User: What is the target, and where is its site?

Reply: It is the bacterial molybdopterin synthase sulfur carrier subunit. The site spans several strands, nearby loops and the C-terminal tail. All structures and binding effects here, however plausible, are computed rather than measured.

User: The target sequence is: MPRDLSRLCGKPRASRIQSSHRAEVFQNGDMKITVQLFASLRDAVGARELEIEAPESATPFQIAERLALQFPKLAPHLPSISFAVDGEFVPADVSLQQVKELALLPPVSGG

The starting minibinder, our first template, is: NRLRRRYRRVLSILYEFARSGTRDDERRGREAIERMDRLFEEMERERKRSPSRAEREMYDSMIEDGRFLVKLARRRLR

Predicted structure:
Amino acid sequence: MPRDLSRLCGKPRASRIQSSHRAEVFQNGDMKITVQLFASLRDAVGARELEIEAPESATPFQIAERLALQFPKLAPHLPSISFAVDGEFVPADVSLQQVKELALLPPVSGG
Amino acid sequence: NRLRRRYRRVLSILYEFARSGTRDDERRGREAIERMDRLFEEMERERKRSPSRAEREMYDSMIEDGRFLVKLARRRLR
């Protein structure tokens, strides 16, 4: 079941969350991206940030799909992840040319 | 926990404003930012009083997530 941001308040976890580490998600990536993970996505991966290498044609959703292969607990969240760059939401299917940071957020529902 | 319910409500408002707020929503967005700033102060006080490491970590995570949503909301206002 996908988790939303409204569940942040309801469930403390015993934390092994690391502030940063590297993930190998593409074989031939030239672009270095820091992936920031929030809320239930942070819990699913066990890290606040990951450094990855991706092709310049990579889209936010492609990055999330590849991360879910390495971090299976992320897979149920894939349909509902929102993506942000430079403090603004971006579509899941646009190329991340020359982007240095990508934020992944679960939905926040009012109910 | 009342504090958590209030936090979730404000976080939801910030999220929706950051995603799809219009110029007509700017007052609501500014009010939500101010409400979250006050909630940060309450959460910091509760964190200081908590004997539980798990509870303190929960507040740290809530503050981290809330600050990111405030950042997104502030970008929308610019």

How do they meet?

Reply: On binder helix 1, L11 touches target V108, R19 touches target F89, and Y15 hydrogen-bonds to target S82 while contacting F89, P107 and V108. On helix 3, F68 covers target F38, A103 and L105, and L72 meets target G87 and F89. Binder E64, D65 and R75 form salt bridges with target R48, R42 and E88, respectively.

User: Assume R4L and M62V are introduced. Is binding predicted to drop?

Reply: Yes, it's predicted to drop sharply. Neither position, on helices 1 and 3, holds a steady target contact before or after. The binder shifts and its D65 leaves target A39, but the contacts don't explain why.

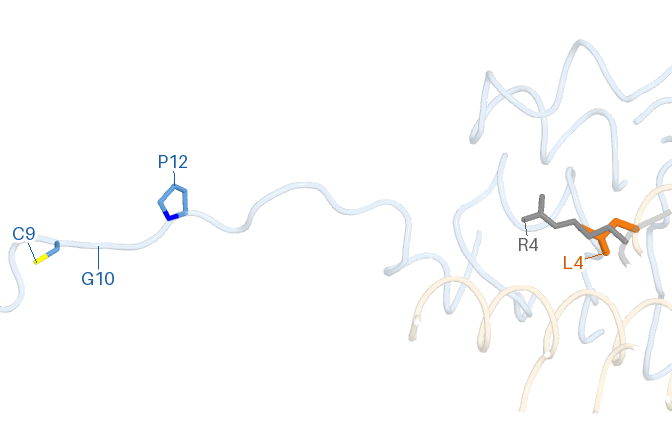
R4L near target C9, G10 and P12, with the old side chain gray, the new one orange and target residues blue. Each close-up shows one of several predicted models, with close polar atoms joined by dashes; the description keeps to bonds found in a majority of the models.

User: Evaluate R4L with L72F: better binder, worse, or equivalent?

Reply: A much worse binder, as modelled. No reliable pose emerges. Phenylalanine may be too bulky where leucine meets target G87 and F89, though R4L could contribute.

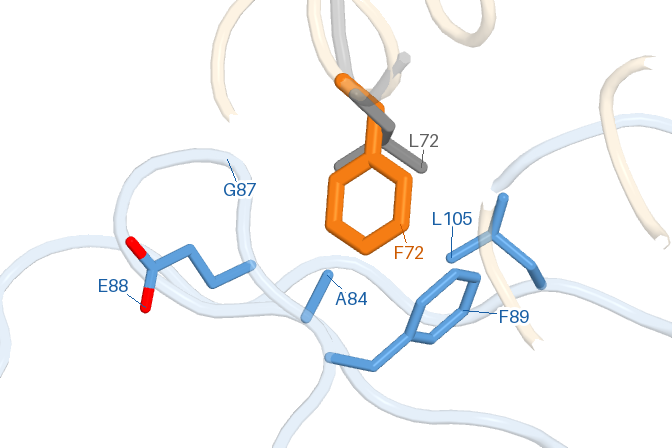
L72F overlaid on the template's pose, beside target G87 and F89.

User: Would you keep the variant with D65Y and L69W?

Reply: Drop it; predicted binding suffers badly. On helix 3, L69 only grazes target L105, whereas W69 contacts target F89, L105 and V108. Y65 reaches target F38 and the tail but gives up the R42 salt bridge, and binder Y15 loses target S82 and F89. The added packing apparently cannot repay those losses.

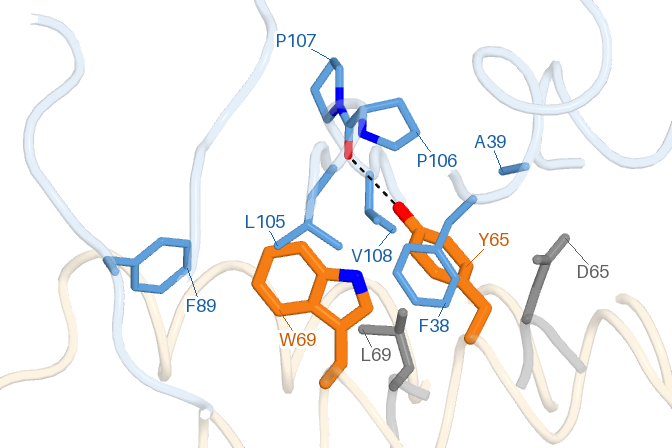
D65Y and L69W with target F38, F89, L105 and V108.

User: Suppose Y7W and E57K go in. Does predicted binding fall?

Reply: Yes, steeply. Neither original residue has a steady target contact, nor does W7 on helix 1. K57 on helix 3 brushes target R48, and the pose moves. Charge repulsion is possible, but neither substitution is isolated.

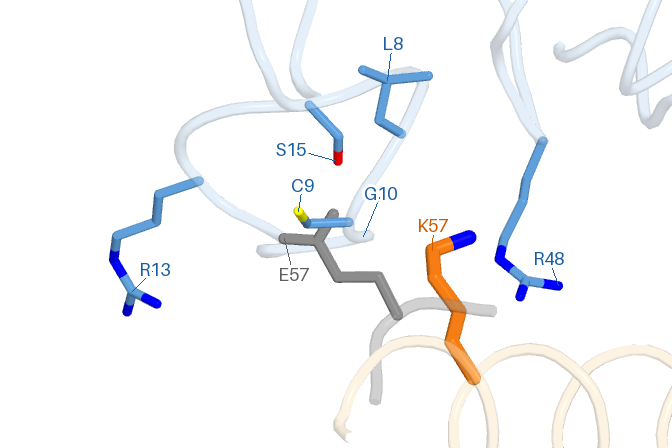
E57K near target R13, S15 and R48.

User: How does R4M with R19V compare with the template?

Reply: It is predicted to bind far worse, and cannot be placed with confidence. Valine may be too short to replace arginine against target F89, although R4M's share is unknown.

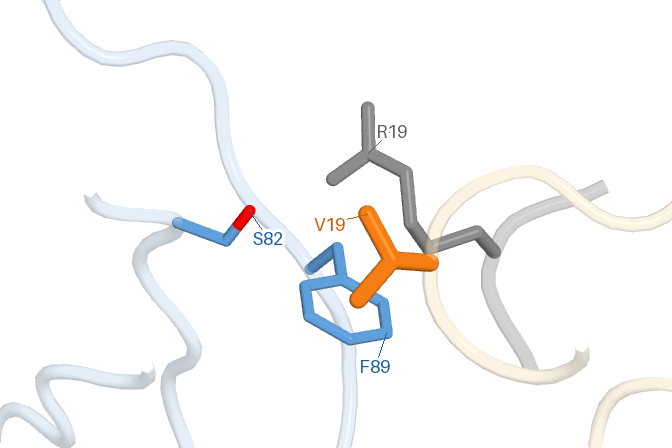
R19V beside target S82 and F89.

User: Keep or drop L11A with Y15K?

Reply: Drop it; computed binding suffers greatly, with no dependable pose. Both original residues lie against target V108, so shrinking one and charging the other plausibly loosens helix 1 from the tail.

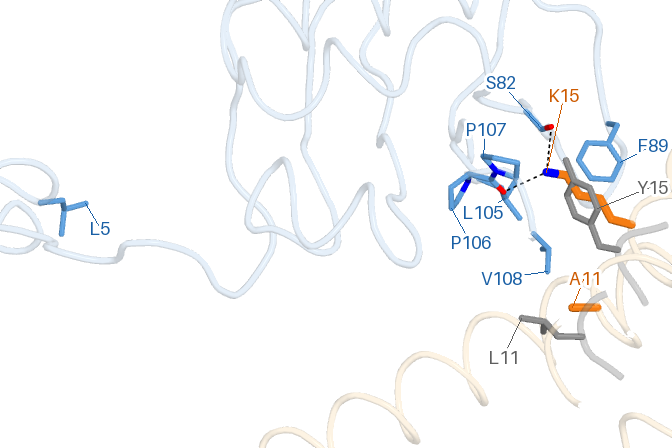
L11A and Y15K with target S82, F89 and V108.

User: Assume E57D alone. Is binding predicted to drop?

Reply: No, it's predicted to stay about level. Both acids lack a lasting target contact, so the shortening probably matters little. The template is unchanged.

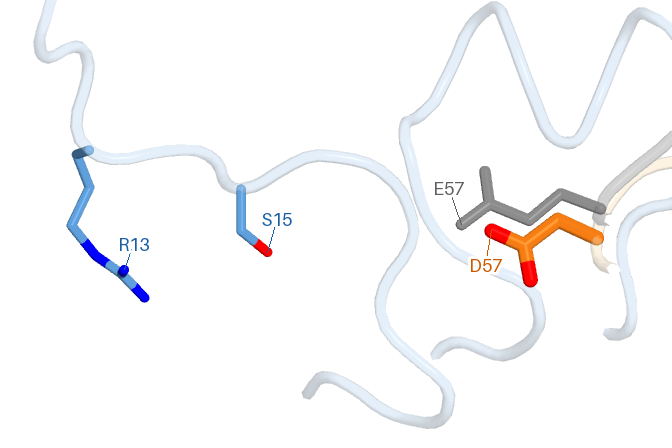
E57D near target R13 and S15.

User: Evaluate R4Y with D65E: better, worse, or equivalent?

Reply: Far worse in predicted binding. Position 4 still makes no steady contact. E65 touches target F38 instead of A39 and R42, and binder R75 loses its hydrogen bond to the target D86 backbone. Keeping the charge doesn't preserve the salt bridge here, suggesting that length matters, though R4Y may contribute.

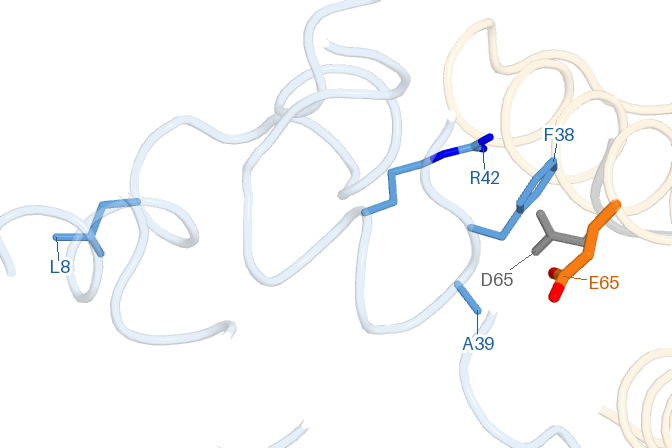
D65E with target F38, A39 and R42.

User: Would you keep R19F?

Reply: Drop it; expected binding is much weaker, and the pose is uncertain. A ring might seem suited to target F89, but this spot beside target S82 may prefer a flexible chain with a polar tip.

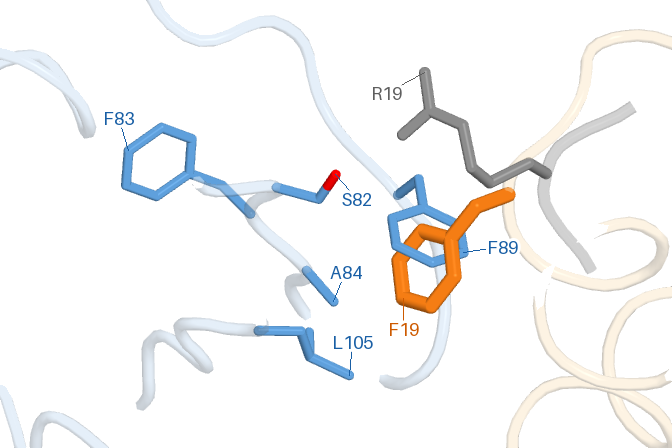
R19F overlaid on the template's pose, near target S82 and F89.

User: Suppose R19K and R75K are introduced. Does binding drop?

Reply: No, it's predicted to rise, and this variant becomes the template. K19 retains the contact with target F89 and adds a hydrogen bond to S82. K75 loses the bond to the target D86 backbone, keeps the G87 contact and E88 salt bridge, and now also rests against E88. Lysine may fit more neatly while preserving the charge, but either substitution could be responsible.

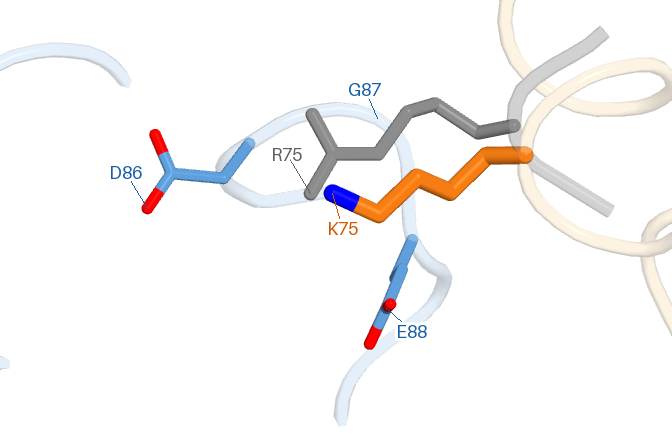
R75K with target D86, G87 and E88.

User: Is L72Q better, worse, or equivalent?

Reply: A much worse binder than the new template, by prediction. Glutamine leaves target G87 and F89 to hydrogen-bond with Q36, and the binder repositions. That polar bond seems a poor exchange for leucine's nonpolar fit.

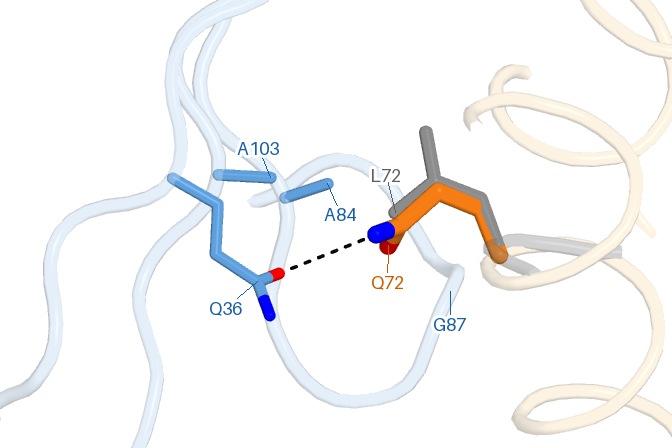
L72Q near target Q36 and G87, with the template overlaid on the variant's pose.

User: Keep or drop E64K?

Reply: Drop it; modelled binding suffers heavily. The salt bridge to target R48 gives way to two neighboring positive charges, which likely repel.

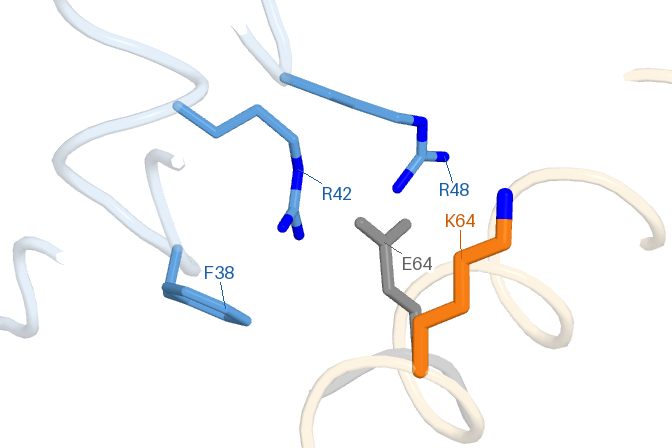
E64K with target F38, R42 and R48.

User: Assume D65I. Is binding predicted to weaken?

Reply: Yes, greatly, and no trustworthy pose remains. Isoleucine cannot replace aspartate's salt bridge to target R42, a likely cause.

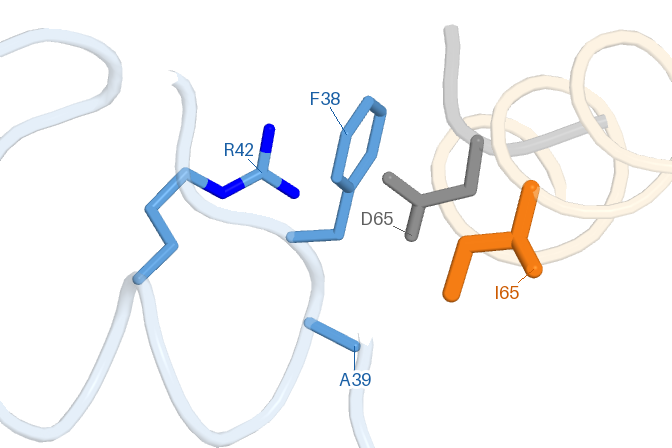
D65I beside target F38, A39 and R42.

User: Evaluate E64Y: better, worse, or equivalent?

Reply: A better binder in the predictions, so it becomes the template. Tyrosine trades the salt bridge for packing against target R48 and F38. An aromatic ring can lie along both arginine and phenylalanine, which may outweigh the lost charge pair.

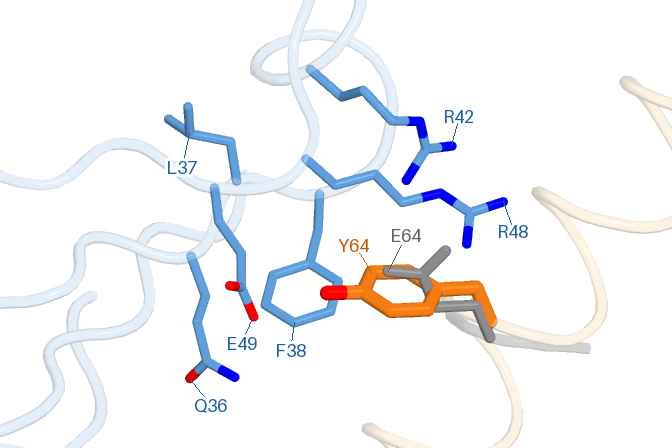
E64Y with target F38 and R48.

User: Would you keep Y15Q with S20G?

Reply: Either way; predicted binding hardly shifts, and the template stays. Q15 still touches target F89 and V108, exchanging the S82 hydrogen bond for bonds to the backbone of target P106 and V108. Binder loop position 20 has no steady contact in either form, while binder S12 and A18 gain contacts with target V108 and F89, respectively. Gains and losses seem to balance.

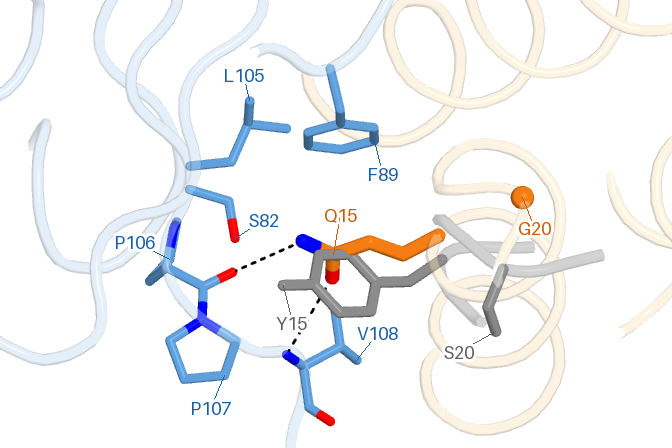
Y15Q and S20G with target S82, F89, P106 and V108.

User: Suppose D65K is introduced. Does predicted binding drop?

Reply: Yes, sharply, leaving no convincing pose. A positive charge replaces the partner of target R42, probably turning attraction into repulsion.

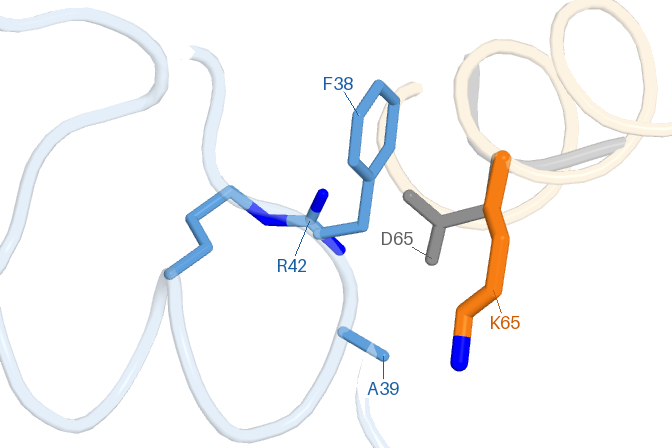
D65K overlaid on the template's pose, near target A39 and R42.

User: Which design comes out best?

Reply: The one carrying R19K, E64Y and R75K, predicted to bind better than the start through a confidently modelled interface: NRLRRRYRRVLSILYEFAKSGTRDDERRGREAIERMDRLFEEMERERKRSPSRAEREMYDSMIYDGRFLVKLARKRLR

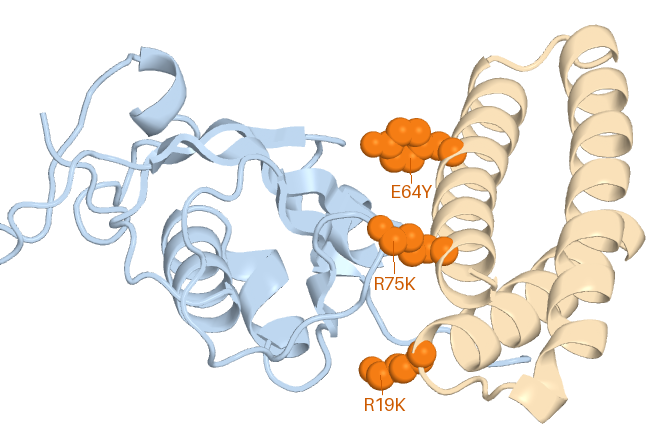
The final complex, with the target pale blue, the binder pale orange and the substituted side chains as orange spheres.

User: What does this target want from a binder?

Reply: The predictions favor a nonpolar center: binder L11 on target V108, binder F68 on target F38, A103 and L105, and binder L72 on target G87 and F89. The case for F68 rests on contacts alone, and L11 is never changed by itself. Binder position 15 also meets target F89 and V108, as tyrosine or, alongside S20G, as glutamine.

Around that center, they favor aspartate at 65 for target R42, tyrosine at 64 for target F38 and R48, and lysines, introduced together, at 19 for target S82 and F89 and at 75 for target E88. They argue against lysine facing target R42 or R48, replacing binder D65, phenylalanine at 19 and glutamine at 72.